Design review of an antibody Fv against a bacterial metal-binding protein

The target is a bacterial metal-binding protein, and the sequence used may be just one of its domains: MTSIHGHEVLTMMLSNGQSWTIDRLVAAIDEKFGREARFHTCSQEGMTARELVDFLAARGKFIPVEEGFVTHKSKICNH

The starting Fv has a heavy chain (HC) and a light chain (LC), each numbered sequentially and not by an antibody scheme: VH: QVQLKESGPGLVAPSQSLSITCTVSGFSLTDLAVHWVRQPPGKGLEWLGIIFPLGLKFYDSALMSRLSISKDNSKSQVFLKMNSLQSTDTAMYYCASPPGFGSTNMEYWGQGTLVTVSA VL: DVLMTQTPLSLPVSLGDQASISCRSSQILVDSSGYIFFEWYLQKPGQSPKLLIYKASNRASGVPDRFSGSGSGTDFTLKISGVEAEDLGVYYCFQTYDIPFTFGGGTQLEIK

Modelled complex:
């Protein structure tokens, strides 16, 4: 089973220009990639959707807004 | 404002297990990461591990085979367990948290609880 | 693991002096978006540690402006202009770039 890079989740978040809550984001990740999907970044492997959301938040990838959070193209790793 | 308080056993015999509880108030654990940090007497700070709002955990490399961090969101409690204690595990144990979701900086600290490992 | 090397280990000063504390990391602590995973903490005698600076240069709430942090990459500096008696204690740098997160060995600020 191929691991999915966390930048694909950030790209998904940008696709509709909407804000996110944690529950909606986890649900959307599960729907798009499957509940058994595993995620990686440059520094971490083998994460579930919920663990990935924790990790991305901790790395400053989410920007708070009035009703949730968004991300920005500059938060996606270019390398 | 986040407040944290550690509660531990005080004195523990070698080879036994340590259990410390961090009780968090003023904010929900579903939104806070919590770190564990220790300080042996007269020595520097040592980071032990972290538990994130949704349950992601990381541990110090040298201690990870003996450490477990868990939490109970409904009780606002975070738990540190350490097995196979040695005298070198004698230290002040702290829990610490950021001010809110999406941060890891340790803005709020408990007062610490001293654990002494002695025969 | 990221090694955090603080200098000096002990820093005696007179009240009112400027103090300068350095921390060098064994790897770069800045990601591609410019986020700096570096913090300074102070532990006063008999107290829990206190966050002073996050993201290398941002003062935490309630921290006086005589404390300033600078640096990016691998070399970081904390400066204290006009040292006061309540600034006594041990200063620790801390990185959150890579797991495990690691502290420096500490710098003890002492009044002469």
């Amino acid at each position: 089973m191929t691991s999915i890079h966390g930048h694909e989740v950030l790209t998904m978040m940008l696709s509709n220009g909407q804000s996110w809550t944690i529950d909606r984001l986890v649900a959307a990740i599960d729907e798009k990639f499957g509940r058994e999907a595993r995620f990686h970044t440059c520094s971490q492997e083998g994460m579930t959707a919920r663990e990935l959301v924790d990790f991305l938040a901790a790395r400053g990838k989410f920007i708070p807004v009035e009703e949730g959070f968004v991300t920005h193209k500059s938060k996606i790793c270019n390398h | 404002q986040v407040q944290l308080k550690e509660s531990g056993p005080g004195l523990v015999a070698p080879s036994q297990s340590l259990s410390i509880t961090c009780t968090v108030s003023g904010f929900s654990l579903t939104d806070l990461a919590v770190h564990w940090v220790r300080q042996p007497p007269g020595k520097g700070l040592e980071w032990l591990g972290i538990i994130f709002p949704l349950g992601l955990k990381f541990y110090d490399s040298a201690l990870m085979s003996r450490l477990s961090i868990s939490k109970d969101n409904s009780k606002s409690q975070v738990f540190l367990k350490m097995n196979s204690l040695q005298s070198t595990d004698t230290a002040m144990y702290y829990c610490a948290s950021p001010p809110g979701f999406g941060s890891t900086n340790m803005e709020y600290w408990g007062q610490g609880t001293l654990v002494t490992v002695s025969a | 693991d990221v090694l955090m090397t603080q200098t000096p280990l002990s820093l005696p000063v007179s009240l009112g002096d400027q103090a300068s504390i350095s921390c060098r990391s064994s790897q770069i602590l800045v990601d591609s978006s410019g986020y700096i995973f570096f913090e300074w903490y102070l532990q006063k005698p008999g107290q829990s540690p206190k966050l002073l600076i996050y993201k290398a240069s941002n003062r935490a709430s309630g921290v006086p402006d005589r404390f300033s942090g600078s640096g990016s990459g691998t070399d970081f500096t904390l400066k204290i202009s006009g040292v006061e008696a309540e600034d006594l204690g041990v200063y620790y740098c801390f990185q959150t770039y890579d797991i495990p997160f690691t502290f420096g060995g500490g710098t003890q600020l002492e009044i002469k």

Every structure and every verdict on binding here comes from computation, and none from experiment.

The first mutant is HC p.Gly102Asn, in CDR-H3, where the glycine only grazes target Ala57. The mutation is a predicted gain for binding. The asparagine keeps that faint contact and also brushes target Pro64. Such light contacts do not settle the reason, although an amide offers hydrogen-bonding groups at a spot that had no side chain at all. Asn102 is carried forward into the parent sequence, the best design so far, against which each new mutant is judged.

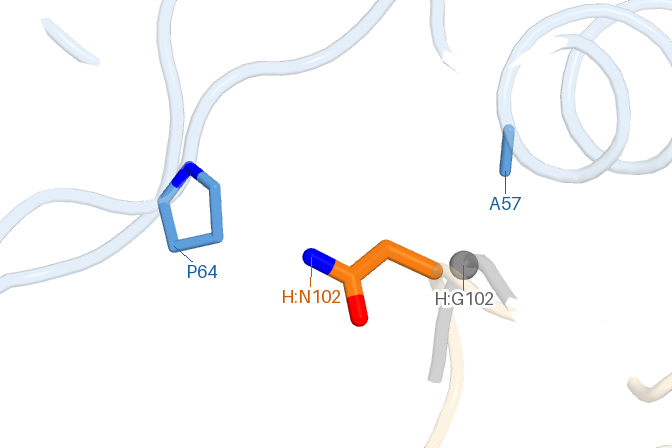
HC p.Gly102Asn beside target Ala57 and Pro64, with the old residue in gray, the new side chain in orange and the target's residues in blue. In every panel, a dashed line is a polar contact in that particular model; a bond that most other predictions lack is treated as absent in the text.

LC p.Tyr97Leu changes a CDR-L3 residue whose backbone hydrogen-bonds to target Arg59. Should the binder carry this mutation, its affinity for the target is expected to fall. Leucine makes the same backbone bond, so the contacts do not explain the loss. A branched side chain may sit less comfortably in the loop itself. The parent sequence keeps Tyr97.

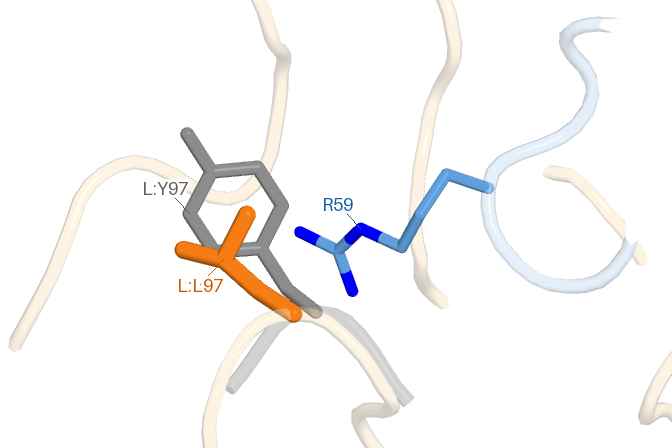
LC p.Tyr97Leu shown with target Arg59.

In CDR-L1, LC p.Ser33Tyr puts a large ring in place of a small side chain that rests against target Lys75. The model marks this mutant as probably a worse binder. The tyrosine still lies against Lys75 and now reaches target Ser74 as well, so wider contact brings no benefit here. The ring may be too bulky for this spot, or may place its hydroxyl less usefully than serine does. Ser33 stays.

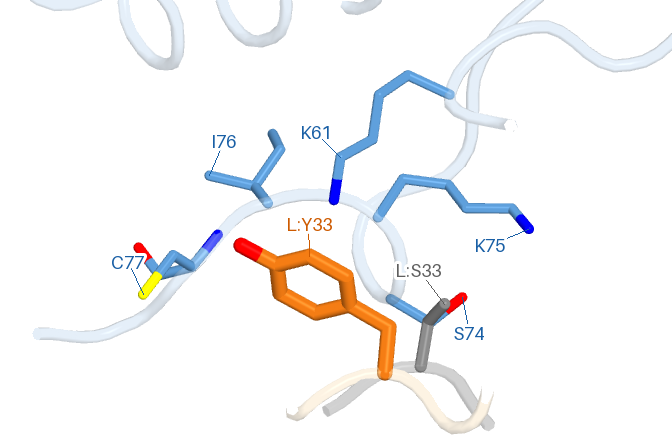
LC p.Ser33Tyr near target Lys61, Ser74, Lys75, Ile76 and Cys77.

HC p.Leu54Val shortens a CDR-H2 side chain that nestles among target Ile22, Arg50, Val53 and Asp54, while its backbone hydrogen-bonds to that aspartate. The mutation is a large predicted loss for binding. The mutant cannot be placed on the target with confidence, so there are no new contacts to read. Valine is shorter and branches next to the backbone, and it probably cannot fill the hydrophobic patch that leucine occupies. The parent sequence is unchanged.

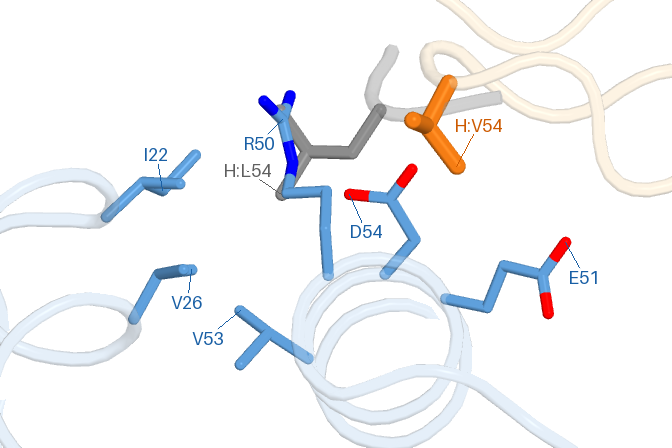
HC p.Leu54Val with target Ile22, Val26, Arg50, Glu51, Val53 and Asp54.

HC p.Leu56Ile swaps one isomer for another in the same loop. The leucine lies against target Glu51, Asp54 and Phe55, and its backbone also hydrogen-bonds to target Asp54. With this mutation, computed affinity for the target drops sharply. No reliable binding arrangement emerges. Since size and hydrophobicity are essentially the same, shape is the likely cause: moving the branch next to the backbone could disturb both the fit against the helix and the loop conformation that presents the hydrogen bond. Leu56 is retained.

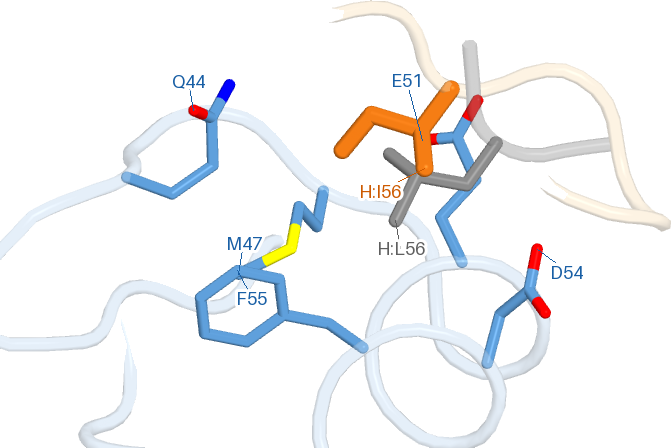
HC p.Leu56Ile with target Gln44, Met47, Glu51, Asp54 and Phe55.

LC p.Phe37Leu removes a CDR-L1 ring that leans on target Arg59. The prediction is that this probably makes a worse binder. Leucine hardly reaches the arginine, and the surrounding contacts shift. LC Ser32 now meets target Cys77, LC Ser33 hydrogen-bonds to target Lys61 and LC Tyr35 to target Lys75, but the salt bridge from LC Asp31 to Lys61 is lost. An aromatic face is a good partner for an arginine, and here it may also hold the loop in position for that salt bridge. Phe37 stays in the parent sequence.

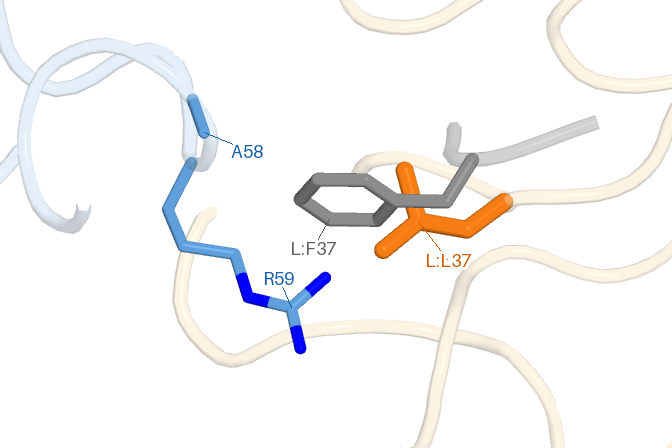
LC p.Phe37Leu next to target Ala58 and Arg59.

HC p.Phe52Asp introduces a charge in CDR-H2, where the phenylalanine covers target Asp54 and Ala58. In the model this is a severe loss for binding. The position of the Fv on the target becomes uncertain. The likely cost is twofold, since the ring's cover over the helix is gone and a carboxylate would sit near the negative charge of target Asp54. The mutation is dropped.

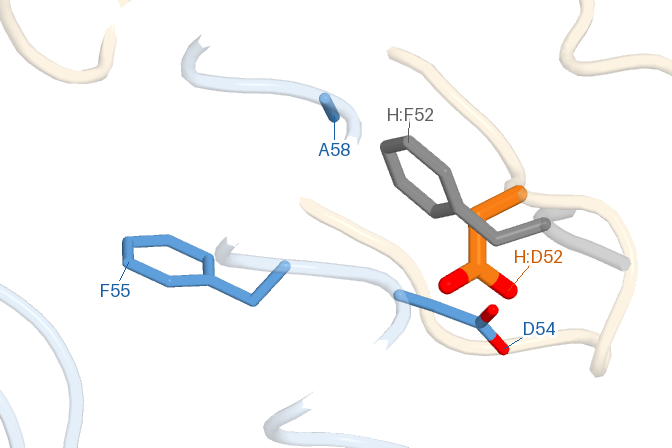
HC p.Phe52Asp with target Asp54, Phe55 and Ala58.

HC p.Phe52Trp replaces the same ring, over target Asp54 and Ala58, with a larger one. Should the binder carry it, its affinity is predicted to fall steeply. Again the model finds no trustworthy complex. Aromatic character alone is evidently not enough, and the indole may crowd the helix or the neighboring binder residues. Together, the two mutants suggest a space that suits the size and nonpolar face of phenylalanine, which the parent sequence keeps.

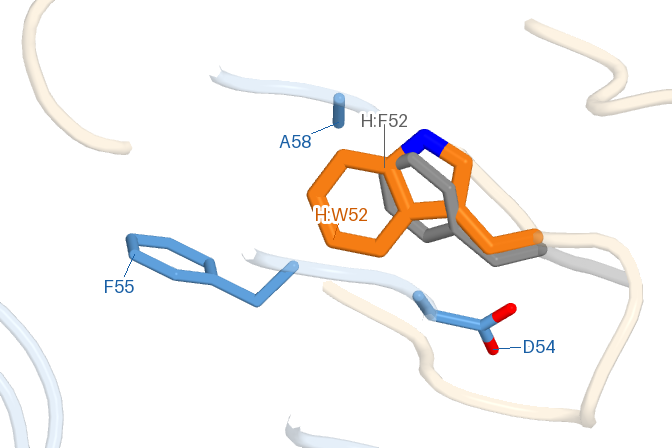
HC p.Phe52Trp with target Asp54, Phe55 and Ala58.

HC p.Leu54Met puts a longer, unbranched side chain in place of the leucine that contacts target Ile22, Arg50, Val53 and Asp54. The computed verdict is probably a much worse binder. As with valine, no dependable docked structure results. Both replacements are hydrophobic, so the patch appears to select for leucine's particular shape, and methionine's flexibility may add a cost of its own. Leu54 remains.

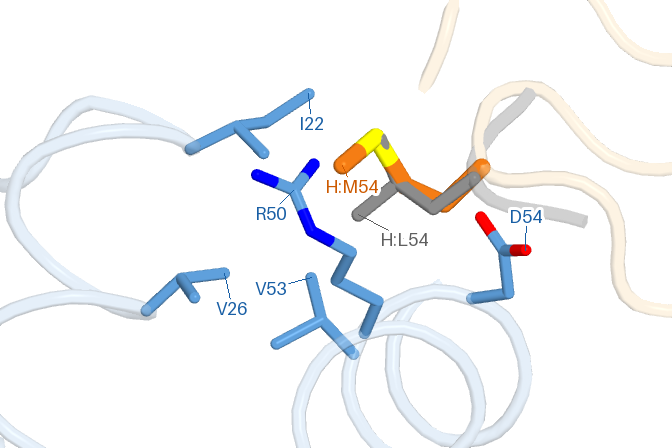
HC p.Leu54Met with target Ile22, Val26, Arg50, Val53 and Asp54.

LC p.Ser33Ala takes the hydroxyl off the serine that rests against target Lys75. This is a modelled loss for binding. Alanine only skims target Ser74 and Lys75, and a new contact elsewhere, between HC Phe101 and target Phe69, does not make up the difference. With both a larger and a smaller residue faring worse, a compact polar side chain seems to suit this polar edge of the target. The parent sequence keeps Ser33.

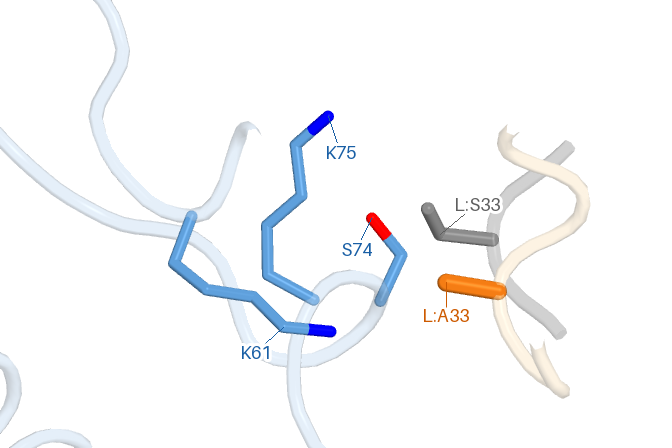
LC p.Ser33Ala near target Lys61, Ser74 and Lys75.

HC p.Glu107Ala removes a negative charge from CDR-H3, at a residue with no lasting contact to the target. With this mutation, the binder's affinity is expected to rise. Alanine makes no lasting contact either, so the contacts offer no explanation. An indirect effect on the loop's conformation or on local electrostatics is possible. Ala107 joins Asn102 in the parent sequence.

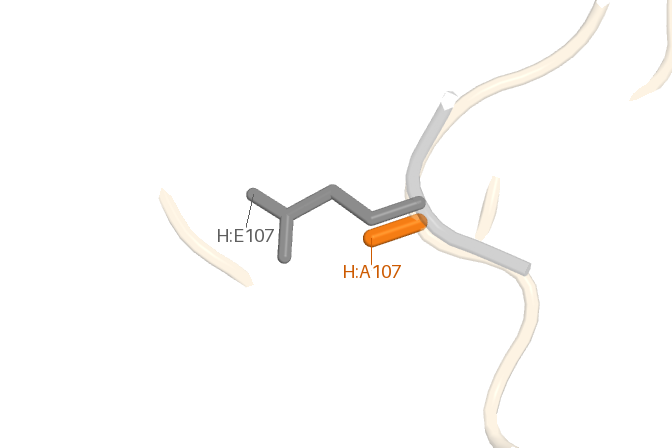
HC p.Glu107Ala, with no target residue close enough to be drawn.

LC p.Tyr97Leu is now tried on this updated parent sequence, in which the tyrosine's backbone still hydrogen-bonds to target Arg59. The model again points to a probably worse binder. The backbone bond survives, as before. Seeing the same result on two backgrounds suggests that the penalty belongs to leucine at this position, even though no lost contact accounts for it. Tyr97 is kept.

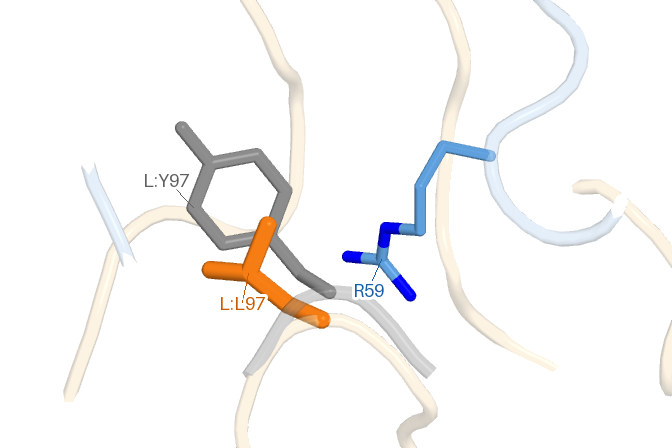
LC p.Tyr97Leu on the updated parent sequence, shown with target Arg59.

LC p.Tyr97Met tests an unbranched side chain at the same backbone contact with target Arg59. The mutation is predicted to be roughly binding-neutral. Methionine preserves the hydrogen bond, and its tolerance shows that the prediction does not depend on an aromatic ring here. A flexible chain may adapt to the space in a way that branched leucine cannot. With no clear gain, the parent sequence stays as it is.

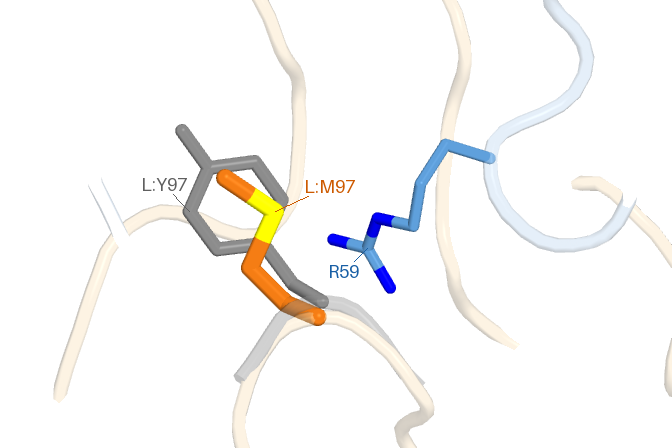
LC p.Tyr97Met shown with target Arg59.

HC p.Phe58Thr places a small polar residue in CDR-H2, where the ring packs against target Gln44 and Phe55. Should the binder carry this mutation, its modelled affinity falls a long way. Threonine holds no stable contact with the target. It is probably too short to span the gap, leaving target Phe55 without its aromatic partner. Phe58 is retained.

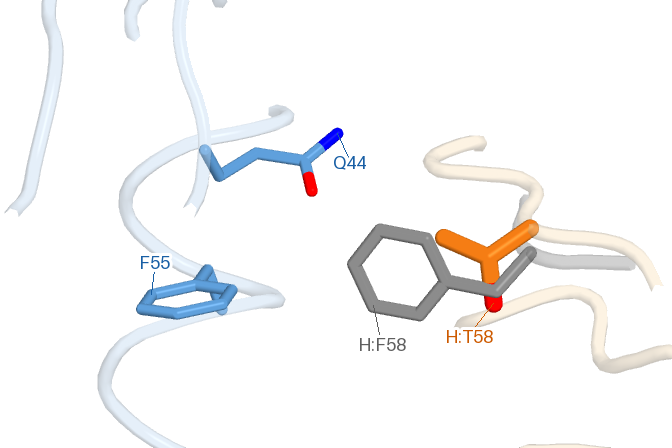
HC p.Phe58Thr with target Gln44 and Phe55.

LC p.Ile99Asp exchanges a hydrophobic CDR-L3 side chain, in only marginal contact with target Gln44, for an acidic one. By prediction, this is probably a better binder. The aspartate hydrogen-bonds to Gln44. A carboxylate can accept a hydrogen bond from a glutamine amide, which isoleucine's side chain cannot, and this likely turns a passing contact into a useful one. Asp99 is carried forward with HC Asn102 and Ala107.

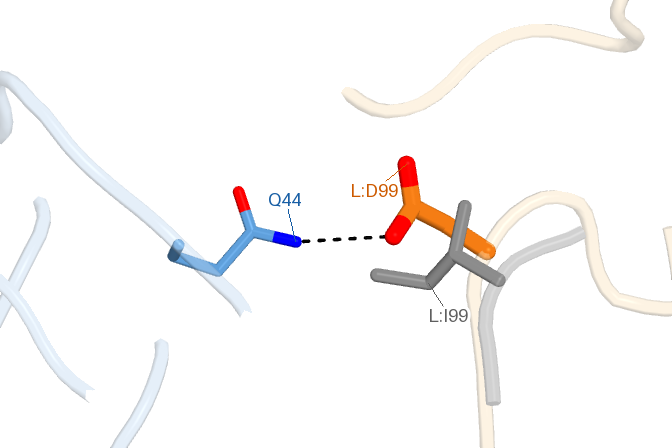
LC p.Ile99Asp shown with target Gln44.

LC p.Phe37Lys sets a positive charge in place of the ring that lies against target Arg59. The mutation is a computed loss for binding. The lysine hydrogen-bonds to the backbone of target Ala58 instead. Elsewhere, LC Ser32 hydrogen-bonds to target Lys61, LC Ser33 packs against target Lys75, and LC Asp98 forms a salt bridge with Arg59. Against this, HC Phe101 loses target Phe62, HC Thr104 loses target Ala58, and LC Asp31 loses its salt bridge to Lys61. That bridge also disappears with leucine, which supports the idea that the ring steadies its neighborhood. The parent sequence keeps Phe37.

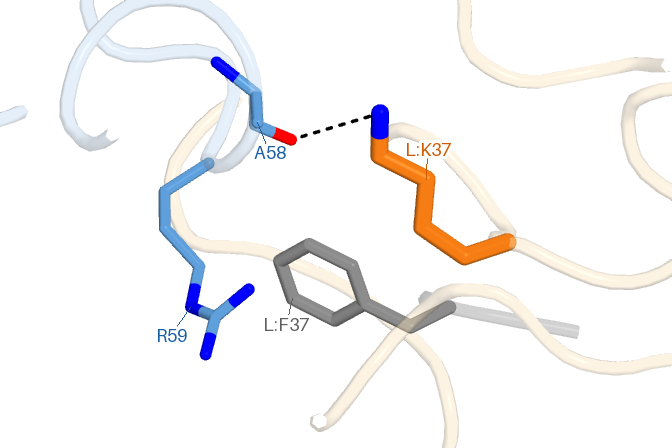
LC p.Phe37Lys next to target Ala58 and Arg59.

The best design overall combines HC p.Gly102Asn/p.Glu107Ala with LC p.Ile99Asp. It is predicted to bind far better than the starting Fv, and its interface is modelled with confidence. The starting design's main contacts remain, LC Asp99 bonds to target Gln44, and in this complex HC Asn102 hydrogen-bonds to the backbone of target Phe62.

Its sequence is: VH: QVQLKESGPGLVAPSQSLSITCTVSGFSLTDLAVHWVRQPPGKGLEWLGIIFPLGLKFYDSALMSRLSISKDNSKSQVFLKMNSLQSTDTAMYYCASPPGFNSTNMAYWGQGTLVTVSA VL: DVLMTQTPLSLPVSLGDQASISCRSSQILVDSSGYIFFEWYLQKPGQSPKLLIYKASNRASGVPDRFSGSGSGTDFTLKISGVEAEDLGVYYCFQTYDDPFTFGGGTQLEIK

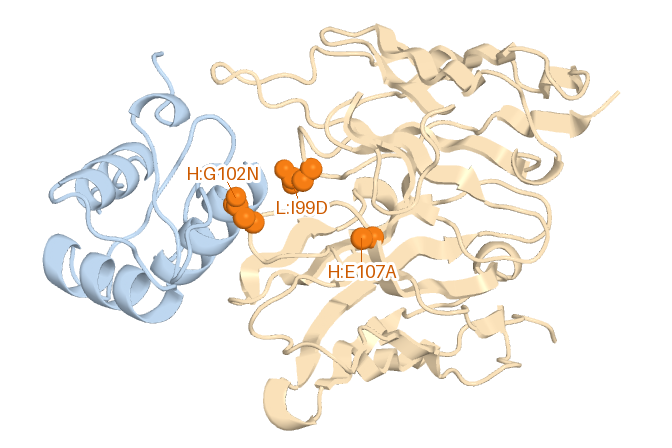
The whole final complex, with the target in pale blue, the binder in pale orange and the side chains that differ from the start as orange spheres.

The predictions favor a binder that closely fits the target helix running from Arg50 to Arg59. CDR-H2 appears to carry the interface, with HC Phe52 over target Asp54 and Ala58, HC Leu54 in the patch at target Ile22 and Val53, HC Leu56 and Phe58 against target Phe55, and backbone hydrogen bonds from HC Leu54, Gly55 and Leu56 to target Asp54. Every replacement tried in this loop is heavily penalized, even conservative ones, so these side chains are best left alone. On the light chain, the predictions favor aromatic Phe37 against target Arg59, an intact salt bridge from Asp31 to target Lys61, serine at 33, and tyrosine or methionine over leucine at 97.

The predicted room for improvement lies where the starting Fv makes little or no contact: an amide at HC 102 near the backbone of target Phe62, an acid at LC 99 facing target Gln44, and alanine in place of glutamate at HC 107. The changes to avoid are reshaping or charging the hydrophobic CDR-H2 residues, adding bulk at LC 33, and giving up the ring at LC 37 in exchange for scattered polar contacts.